Shaping a minibinder against a flavodoxin-like fold protein

The binder covers a compact, largely acidic surface on its target, a flavodoxin-like fold domain-containing protein from Betaproteobacteria. An aspartate-rich loop runs between two helical stretches, and a nearby strand adds an arginine. Everything described here is an in silico prediction, with structures and binding outcomes alike computed rather than measured.

The target sequence is: MLIVHAHPRPSQSRVVKDLLSVLQARPGAEVRSLYQLYPDFDIDVEAEQQALLRAQHIVWLTPVYWYSVPALMKHWIDQVLAHGWAYGHGGEALKGKACWWVASAGGSRPEYTPEGTHKRPFADYVTPIENTARFCGMQWFRPFVVHGGHAIAPQALGDLCASLEQQCEAFEGVQAQGVTAS

The starting design, a helical minibinder of 94 residues, is: SLARHREYAERMPARLRQHPDNPEYLERILGEGFQERMERVGRKYGDPELLRLVARIKREGVAELLKDPPAFEARLERIAAEVARLAEAAERAR

Predicted starting complex, target first:
């Protein structure tokens, strides 16, 4: 399992810190903390591509920023998922690998309704991220999303971490297949 | 490419000089990502001096090295010079 971890201020996010601890405890887990590795946004594309090649199970671990991922995570996608490597002619490096978005959203689930602040179900904001992974030929695992992370009680966070640990077993059971992105 | 690694390495002495009052930023910029990248270059292109220079930064730690900025800058300049030498040798071999 490769965890691509992107949090600009990891010491300020108890939720993402605890989720990372669960994921990092998996046998053979490799963590790439993008904001620690690349604080100047100068990504070593070769190193990131080699890490991806070693893994069959890829986790994107992020907060939800502006209905999406943090800037450096998007930059990593733009630079590392290159034409002719991740997609396009000859771009089969990620084909059949499994991808999982593990995310923390500050807003509560009711805010993601027509009556709420965000007007749409959270699933509507997942689609661009999912399509990115599928276009590269990856298998998409249903995101694990912690809602209301600003006010979460310690026991509720503990229960979510136990649930995440159970889902890691299911995610690691996703086998590589010759899935073609469309 | 080796040319891009050269540009990256050559920026680091100036980064140190330009941020004398921001040790937290300098610890990040000269930390794990920089050290991993320069170590990988040294292994890939077989440069024992580059590997030795990076290994010394890893052992001493960036926070300790920031206590003597001119000495640290000189070391970063030596790292950049090693990468530049590799890049120039690769250009001549084409």
């Amino acid at each position: 399992m490769l965890i691509v971890h992107a949090h600009p201020r990891p010491s300020q996010s108890r939720v993402v810190k605890d989720l990372l601890s669960v994921l990092q405890a998996r046998p053979g887990a490799e963590v790439r903390s993008l904001y620690q590795l690349y604080p100047d946004f100068d990504i070593d594309v070769e190193a990131e591509q080699q890490a991806l090649l070693r893994a069959q199970h890829i986790v994107w671990l992020t907060p939800v920023y502006w209905y999406s991922v943090p800037a450096l995570m998007k930059h990593w996608i733009d630079q590392v998922l290159a034409h002719g490597w991740a997609y396009g002619h000859g771009g089969e490096a990620l084909k059949g690998k499994a991808c999982w978005w593990v995310a923390s959203a500050g807003g509560s689930r009711p805010e993601y309704t027509p009556e709420g602040t965000h007007k749409r179900p959270f699933a509507d904001y997942v689609t661009p991220i999912e399509n990115t992974a599928r276009f590269c030929g990856m298998q998409w695992f249903r995101p694990f999303v912690v809602h209301g992370g600003h006010a979460i009680a310690p026991q509720a966070l503990g229960d979510l971490c136990a649930s995440l640990e159970q889902q890691c077993e299911a995610f690691e059971g996703v086998q590589a297949q010759g899935v073609t992105a469309s | 490419s080796l040319a891009r690694h050269r540009e990256y390495a050559e920026r680091m002495p100036a980064r140190l000089r330009q941020h004398p009052d921001n040790p937290e930023y300098l610890e990040r910029i000269l930390g794990e990502g920089f050290q991993e990248r320069m170590e990988r270059v040294g292994r890939k292109y077989g440069d024992p001096e580059l590997l030795r220079l990076v290994a010394r930064i890893k052992r001493e730690g960036v926070a300790e090295l920031l206590k003597d900025p001119p000495a640290f800058e000189a070391r970063l300049e030596r790292i950049a010079a090693e990468v530049a030498r590799l890049a120039e040798a690769a250009e001549r071999a084409r």

At the start, the binder's first helix faces target D42, with R4 and R11 forming salt bridges to it and Y8 resting against it, while binder H5 hydrogen-bonds to target E46. From the second helix, R28 and I29 lie against target P39, and I29 also meets target D40. On the third helix, E32 touches target Q36 and L37, E36 pairs with target R32, and R37, R40 and K44 face the target's D42, D44 and E46. All substitutions are in the binder, and each trial is built on and compared with the current lead, initially this design.

1. The sequence containing H19N and E32I is predicted to bind the target far more tightly. Binder position 19 sits in a loop and has no stable contact with the target as either residue. At position 32, the glutamate hydrogen-bonds to target Q36 and leans on L37, whereas the isoleucine simply packs against Q36. Binder R37 also gains a hydrogen bond to the backbone of target D42. Removing a negative charge near an acidic surface may let the third helix settle better, although neither substitution is tested alone. Both are carried forward in the current lead.

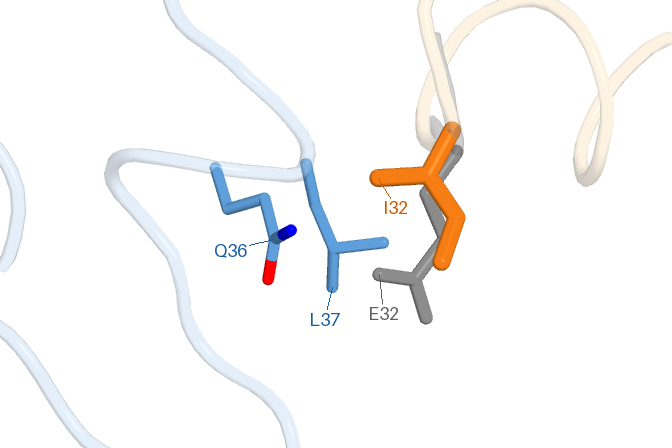
Binder substitution E32I, with the old side chain in gray, the new one in orange, and target Q36 and L37 in blue. Throughout, dashed lines are the polar contacts of just the one model drawn; some don't hold up in repeat predictions, and the text doesn't count them.

2. Y8K, G33F and K44R together greatly weaken predicted binding. In the current lead, binder Y8 rests on target D42, G33 grazes target Q36 and L37, and K44 pairs with target E46. The variant cannot be placed reliably on the target, so any explanation rests on those old contacts. Arginine preserves the charge at position 44, which makes the lost aromatic ring at 8 or crowding by phenylalanine at 33 the likelier cause.

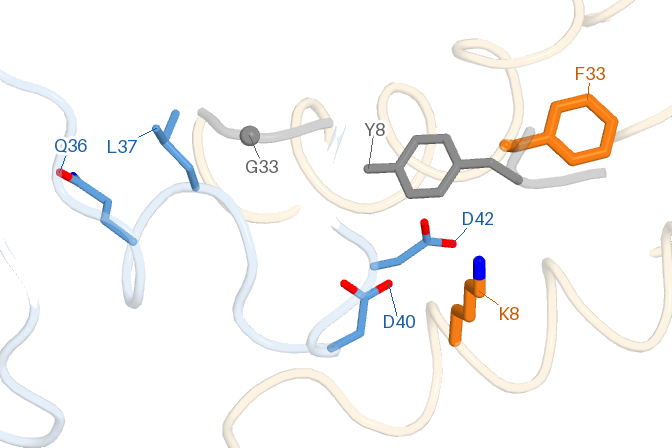
Y8K and G33F, laid onto the earlier design's pose, with target Q36, L37, D40 and D42.

3. The mutant with R37H and R40F is classed, by prediction, as strongly affinity-reducing. Binder R37 normally engages both the carboxylate and the backbone of target D42 while lying against D44. Binder R40 forms salt bridges with target D44 and E46 and touches A47. Phenylalanine has no charge and histidine is mostly neutral, so the loss of this pairing probably explains why no dependable binding mode emerges.

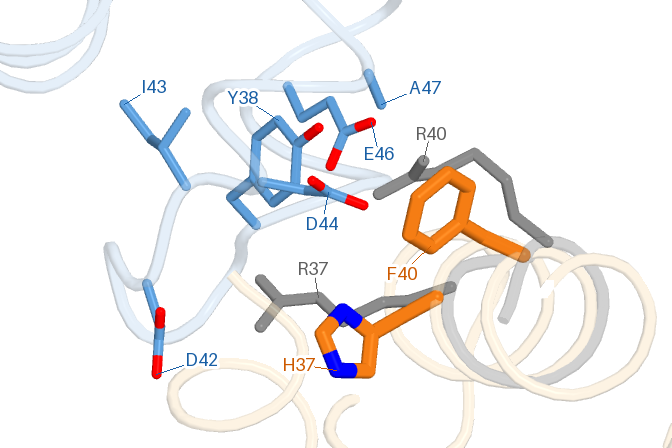
R37H and R40F, superimposed on the earlier design's pose, with target D42, D44, E46 and A47.

4. G33F with R37Y is a probable impairment to binding, and a large one. The modelled complex is too uncertain to show new contacts. Tyrosine can donate a hydrogen bond but cannot replace the arginine's salt bridge to target D42, and phenylalanine again adds bulk where the third helix passes close to target Q36 and L37. Either could be enough.

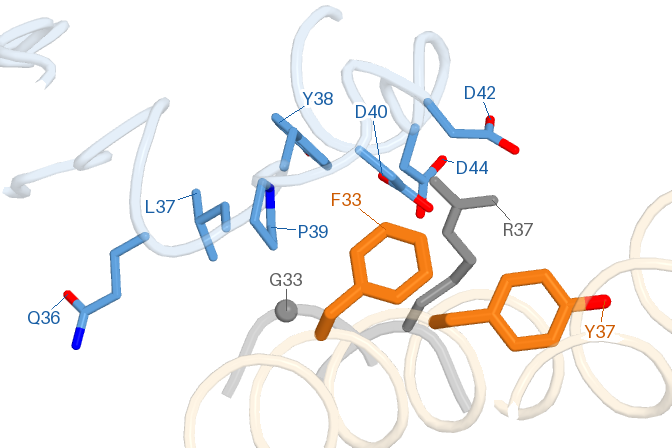
R37Y and G33F, laid onto the earlier design's pose, with target Q36, L37, D42 and D44.

5. The sequence containing I32P, R43E and L65K is predicted to bind far more loosely. Of these binder positions, only 32 has a steady contact in the current lead, against target Q36, and the variant has no well-defined placement. Proline lacks the backbone amide hydrogen and may disturb the third helix, while R43E makes that helix more negative near an acidic surface. An effect of L65K on the binder's own fold, through the fifth helix, is also possible.

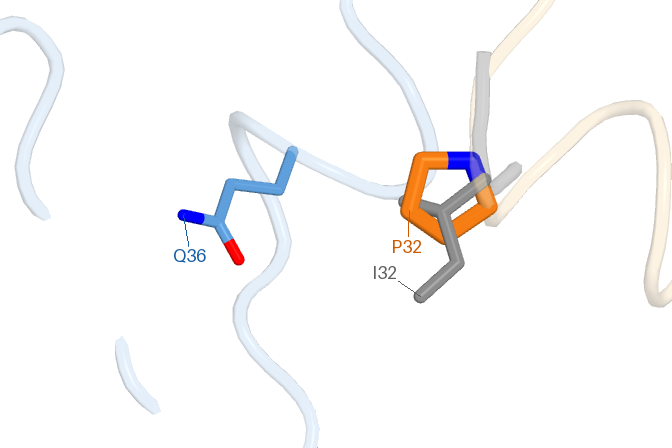
I32P beside target Q36.

6. Y8Q and R11K sharply weaken computed binding. In the current lead, binder R11 forms salt bridges with target D40 and D42, and binder Y8 lies against the latter. The variant's position on the target is unresolved. Lysine keeps the charge, but it is shorter and lacks the broad guanidinium group that suits neighbouring carboxylates. Charge alone therefore seems insufficient on the first helix, though the missing tyrosine ring could equally be responsible.

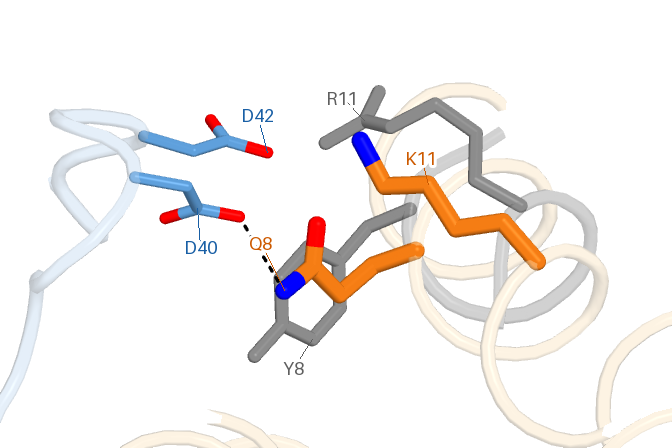
Y8Q and R11K with target D40 and D42.

7. The R28Y and K44Y mutant falls in the strongly affinity-reducing class in the prediction. Binder R28 ordinarily lies against target P39, and K44 pairs with target E46. A tyrosine might reasonably stack on a proline, but there is no trustworthy complex to show that here. The clearer chemical loss is at binder position 44, where tyrosine offers the glutamate no countercharge.

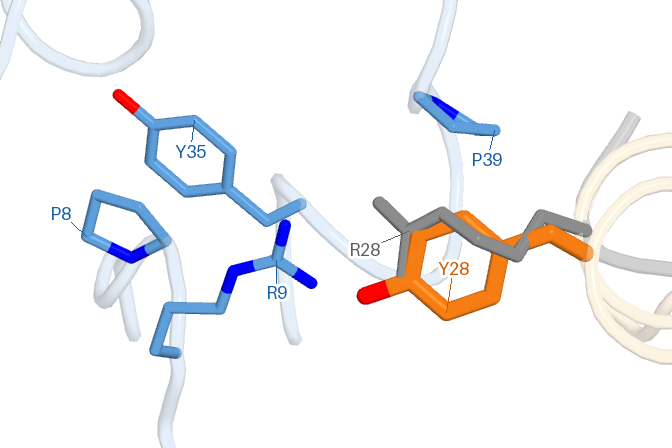
R28Y with target P8, R9, Y35 and P39.

8. For R28M with I29K, the expected result is a severe impairment of binding. These second-helix positions rest against target P39 and D40, respectively, in the current lead. Lysine next to an aspartate looks attractive, yet the variant finds no convincing fit. The compact, branched isoleucine may supply packing that a flexible charged chain cannot, and methionine also removes the charge at position 28.

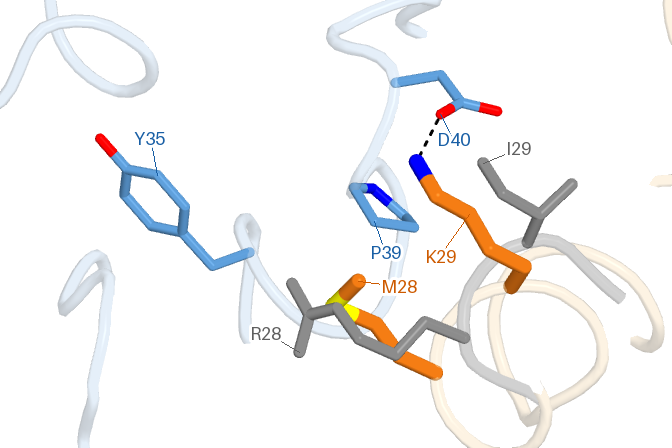
I29K and R28M with target Y35, P39 and D40.

9. With R15W, R28E and R40E, the sequence is modelled as binding much more loosely. In the current lead, binder R15 pairs with target D40, R28 meets target P39, and R40 pairs with target D44 and E46. Removing these arginines and adding glutamates plausibly turns attraction to the acidic loop into repulsion. No reliable arrangement of the two chains is found.

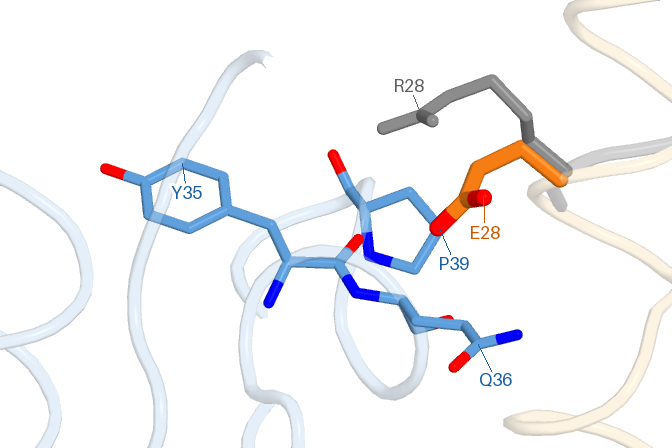
R28E, superimposed on the earlier design's pose, with target Y35, Q36 and P39.

10. R15H and R28F weaken predicted binding by a wide margin. Histidine is probably too short and too weakly charged to maintain the salt bridge from binder position 15 to target D40, and phenylalanine puts a rigid ring where arginine lies along target P39. The binding mode is again uncertain, this time without any added negative charge, but the contributions cannot be separated.

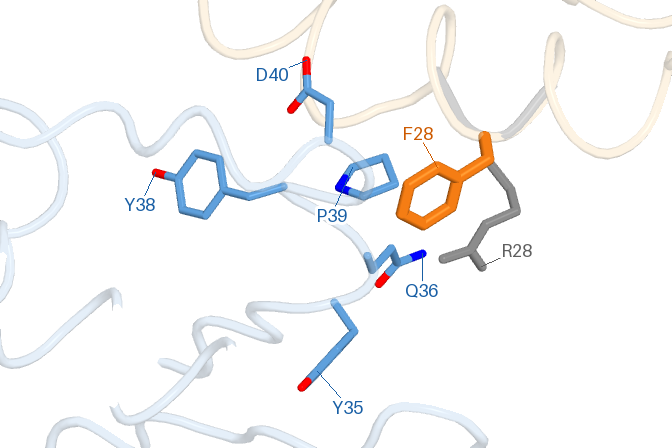
R28F, laid onto the earlier design's pose, with target Y35, Q36, Y38, P39 and D40.

11. The mutant carrying R11N and G33V is computed to be strongly affinity-reducing. Asparagine has neither the reach nor the charge with which binder R11 engages target D40 and D42. Valine, though smaller than phenylalanine, still adds a branched side chain at the close approach to target Q36 and L37. Both are plausible reasons why the variant cannot be positioned with confidence.

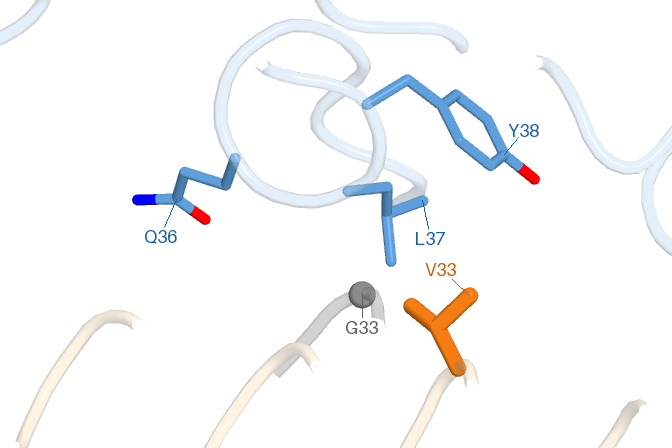
G33V with target Q36, L37 and Y38.

12. R4K with G33Y amounts to a probable major impairment. Binder R4 pairs with target D42 in the current lead, and lysine would at least preserve the charge, whereas tyrosine is a drastic replacement for the glycine beside target Q36 and L37. With no credible complex to inspect, crowding remains an inference. It fits the phenylalanine and valine variants too, although each comes with other substitutions.

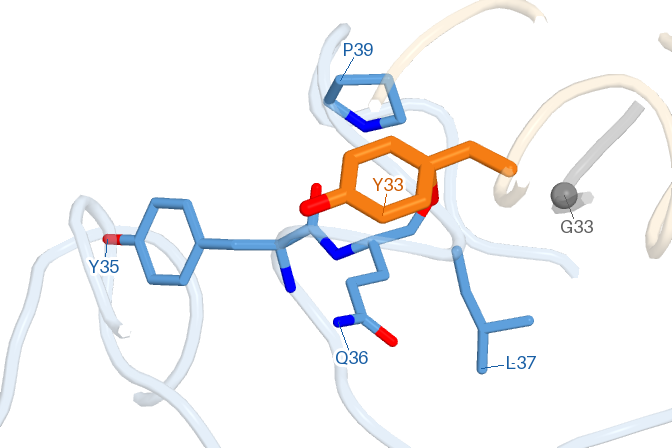
G33Y with target Y35, Q36, L37 and P39.

13. The sequence containing I32R, K44R and K67R is predicted to bind far less tightly. Here the new contacts can be read. The arginine at binder position 32 lies against target L37 instead of Q36, binder R44 keeps the salt bridge to target E46, and position 67 on the fifth helix has no lasting contact before or after. These modest differences do not explain so large a loss.

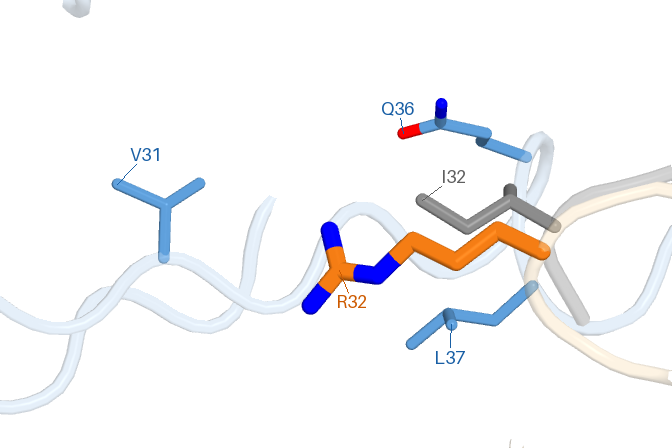
I32R with target V31, Q36 and L37.

14. R4K, R28E and R37Q greatly weaken modelled binding. Glutamine can form hydrogen bonds but cannot reproduce the salt bridge from binder R37 to target D42. Glutamate at binder position 28 brings negative charge toward target P39 and its acidic neighbours, and lysine shortens the reach from position 4. Poorer charge complementarity is a reasonable reading, though the variant gives no dependable structure of the complex.

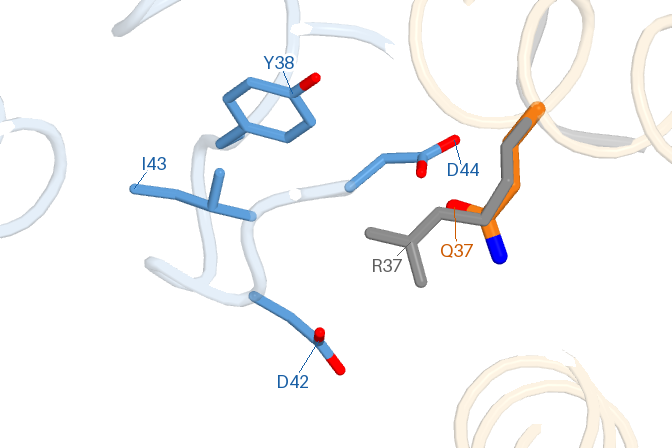
R37Q, superimposed on the earlier design's pose, with target Y38, D42, I43 and D44.

15. The mutant with M12G, E27T and A90E is classed, by prediction, as affinity-enhancing. Binder M12 on the first helix only brushes target D40, and glycine gives up that touch. Positions 27 and 90, on the second and sixth helices, make no steady contact in either form, so the contacts do not account for the gain. Extra room near target D40, or less negative charge on the second helix, might contribute. All three substitutions join the current lead.

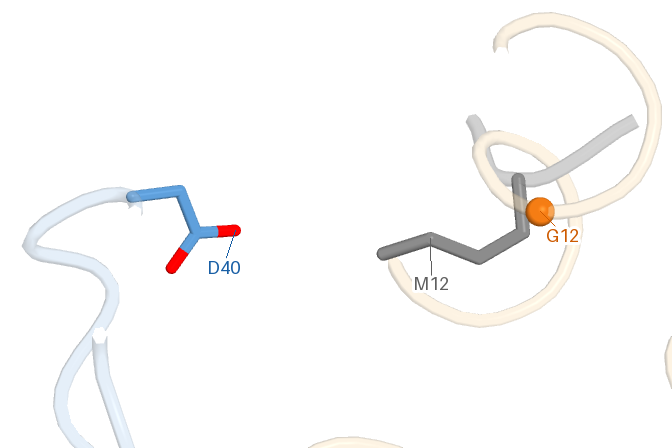
M12G beside target D40.

16. N22D with I32P is a probable impairment to binding. Binder position 22 lies in a loop and has no stable target contact either way. In the current lead, I32 only skims target Q36 and L37, and proline actually packs against Q36. The interface can thus accommodate proline, but a local contact need not improve the whole. Backbone restriction or the aspartate's added negative charge may outweigh it.

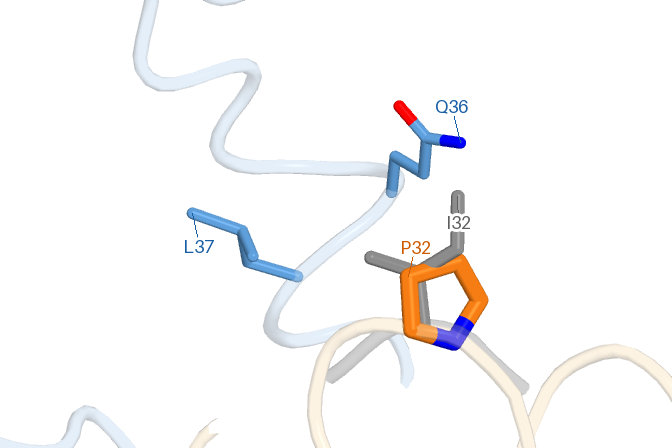
I32P with target Q36 and L37.

17. The sequence containing Y8H and R11Y is predicted to bind the target much more loosely. Binder Y8 now touches target D40 and D42 only lightly, and histidine there gains a hydrogen bond to D42. Tyrosine at position 11, however, loses the arginine's salt bridges to those aspartates and makes no steady contact in their place. The new hydrogen bond apparently cannot make up for the lost ion pairing.

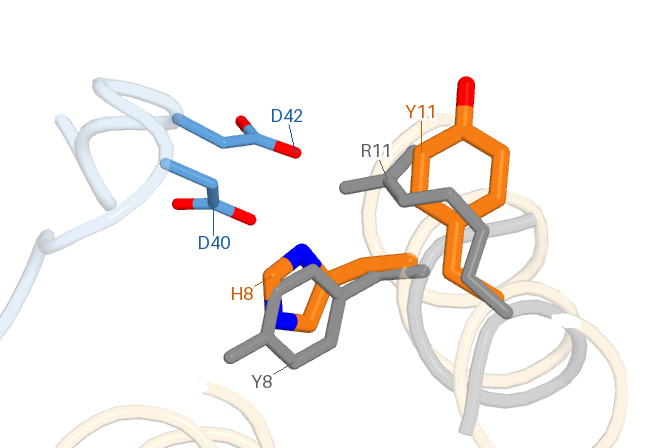
Y8H and R11Y with target D40 and D42.

The best design overall is the lead from trial 15, which carries M12G, H19N, E27T, E32I and A90E. It is predicted to bind far better than the starting design, and its interface is modelled with confidence.

Its sequence is: SLARHREYAERGPARLRQNPDNPEYLTRILGIGFQERMERVGRKYGDPELLRLVARIKREGVAELLKDPPAFEARLERIAAEVARLAEAEERAR

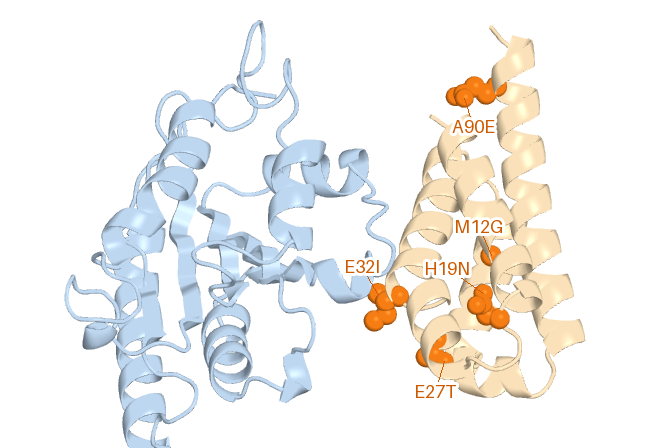
The whole final complex, with the target in pale blue, the binder in pale orange, and side chains that differ from the start as orange spheres.

The predictions favor a binder that meets the target's acidic loop with long, positively charged side chains. On the first helix, R11 pairs with target D40 and D42, and R15 with target D40. On the third, R37 holds the side chain and backbone of target D42 and rests on D44, R40 pairs with target D44 and touches A47, and K44 pairs with target E46. Binder E36 supplies the opposite charge for target R32, and binder I29 provides nonpolar packing against target P39 and D40.

Around that core, the favored designs keep glycine at binder position 33 and arginine at 28, and carry isoleucine at 32 rather than glutamate, arginine or proline. Because every trial combines substitutions, these individual preferences remain inferences. Taken together, the predictions argue against adding bulk at 33, bringing negative charge toward the acidic loop, or trading the salt-bridging arginines for aromatic or shorter side chains. The predicted gains come from changes at the margins of the interface or beyond it that leave the charged core in place.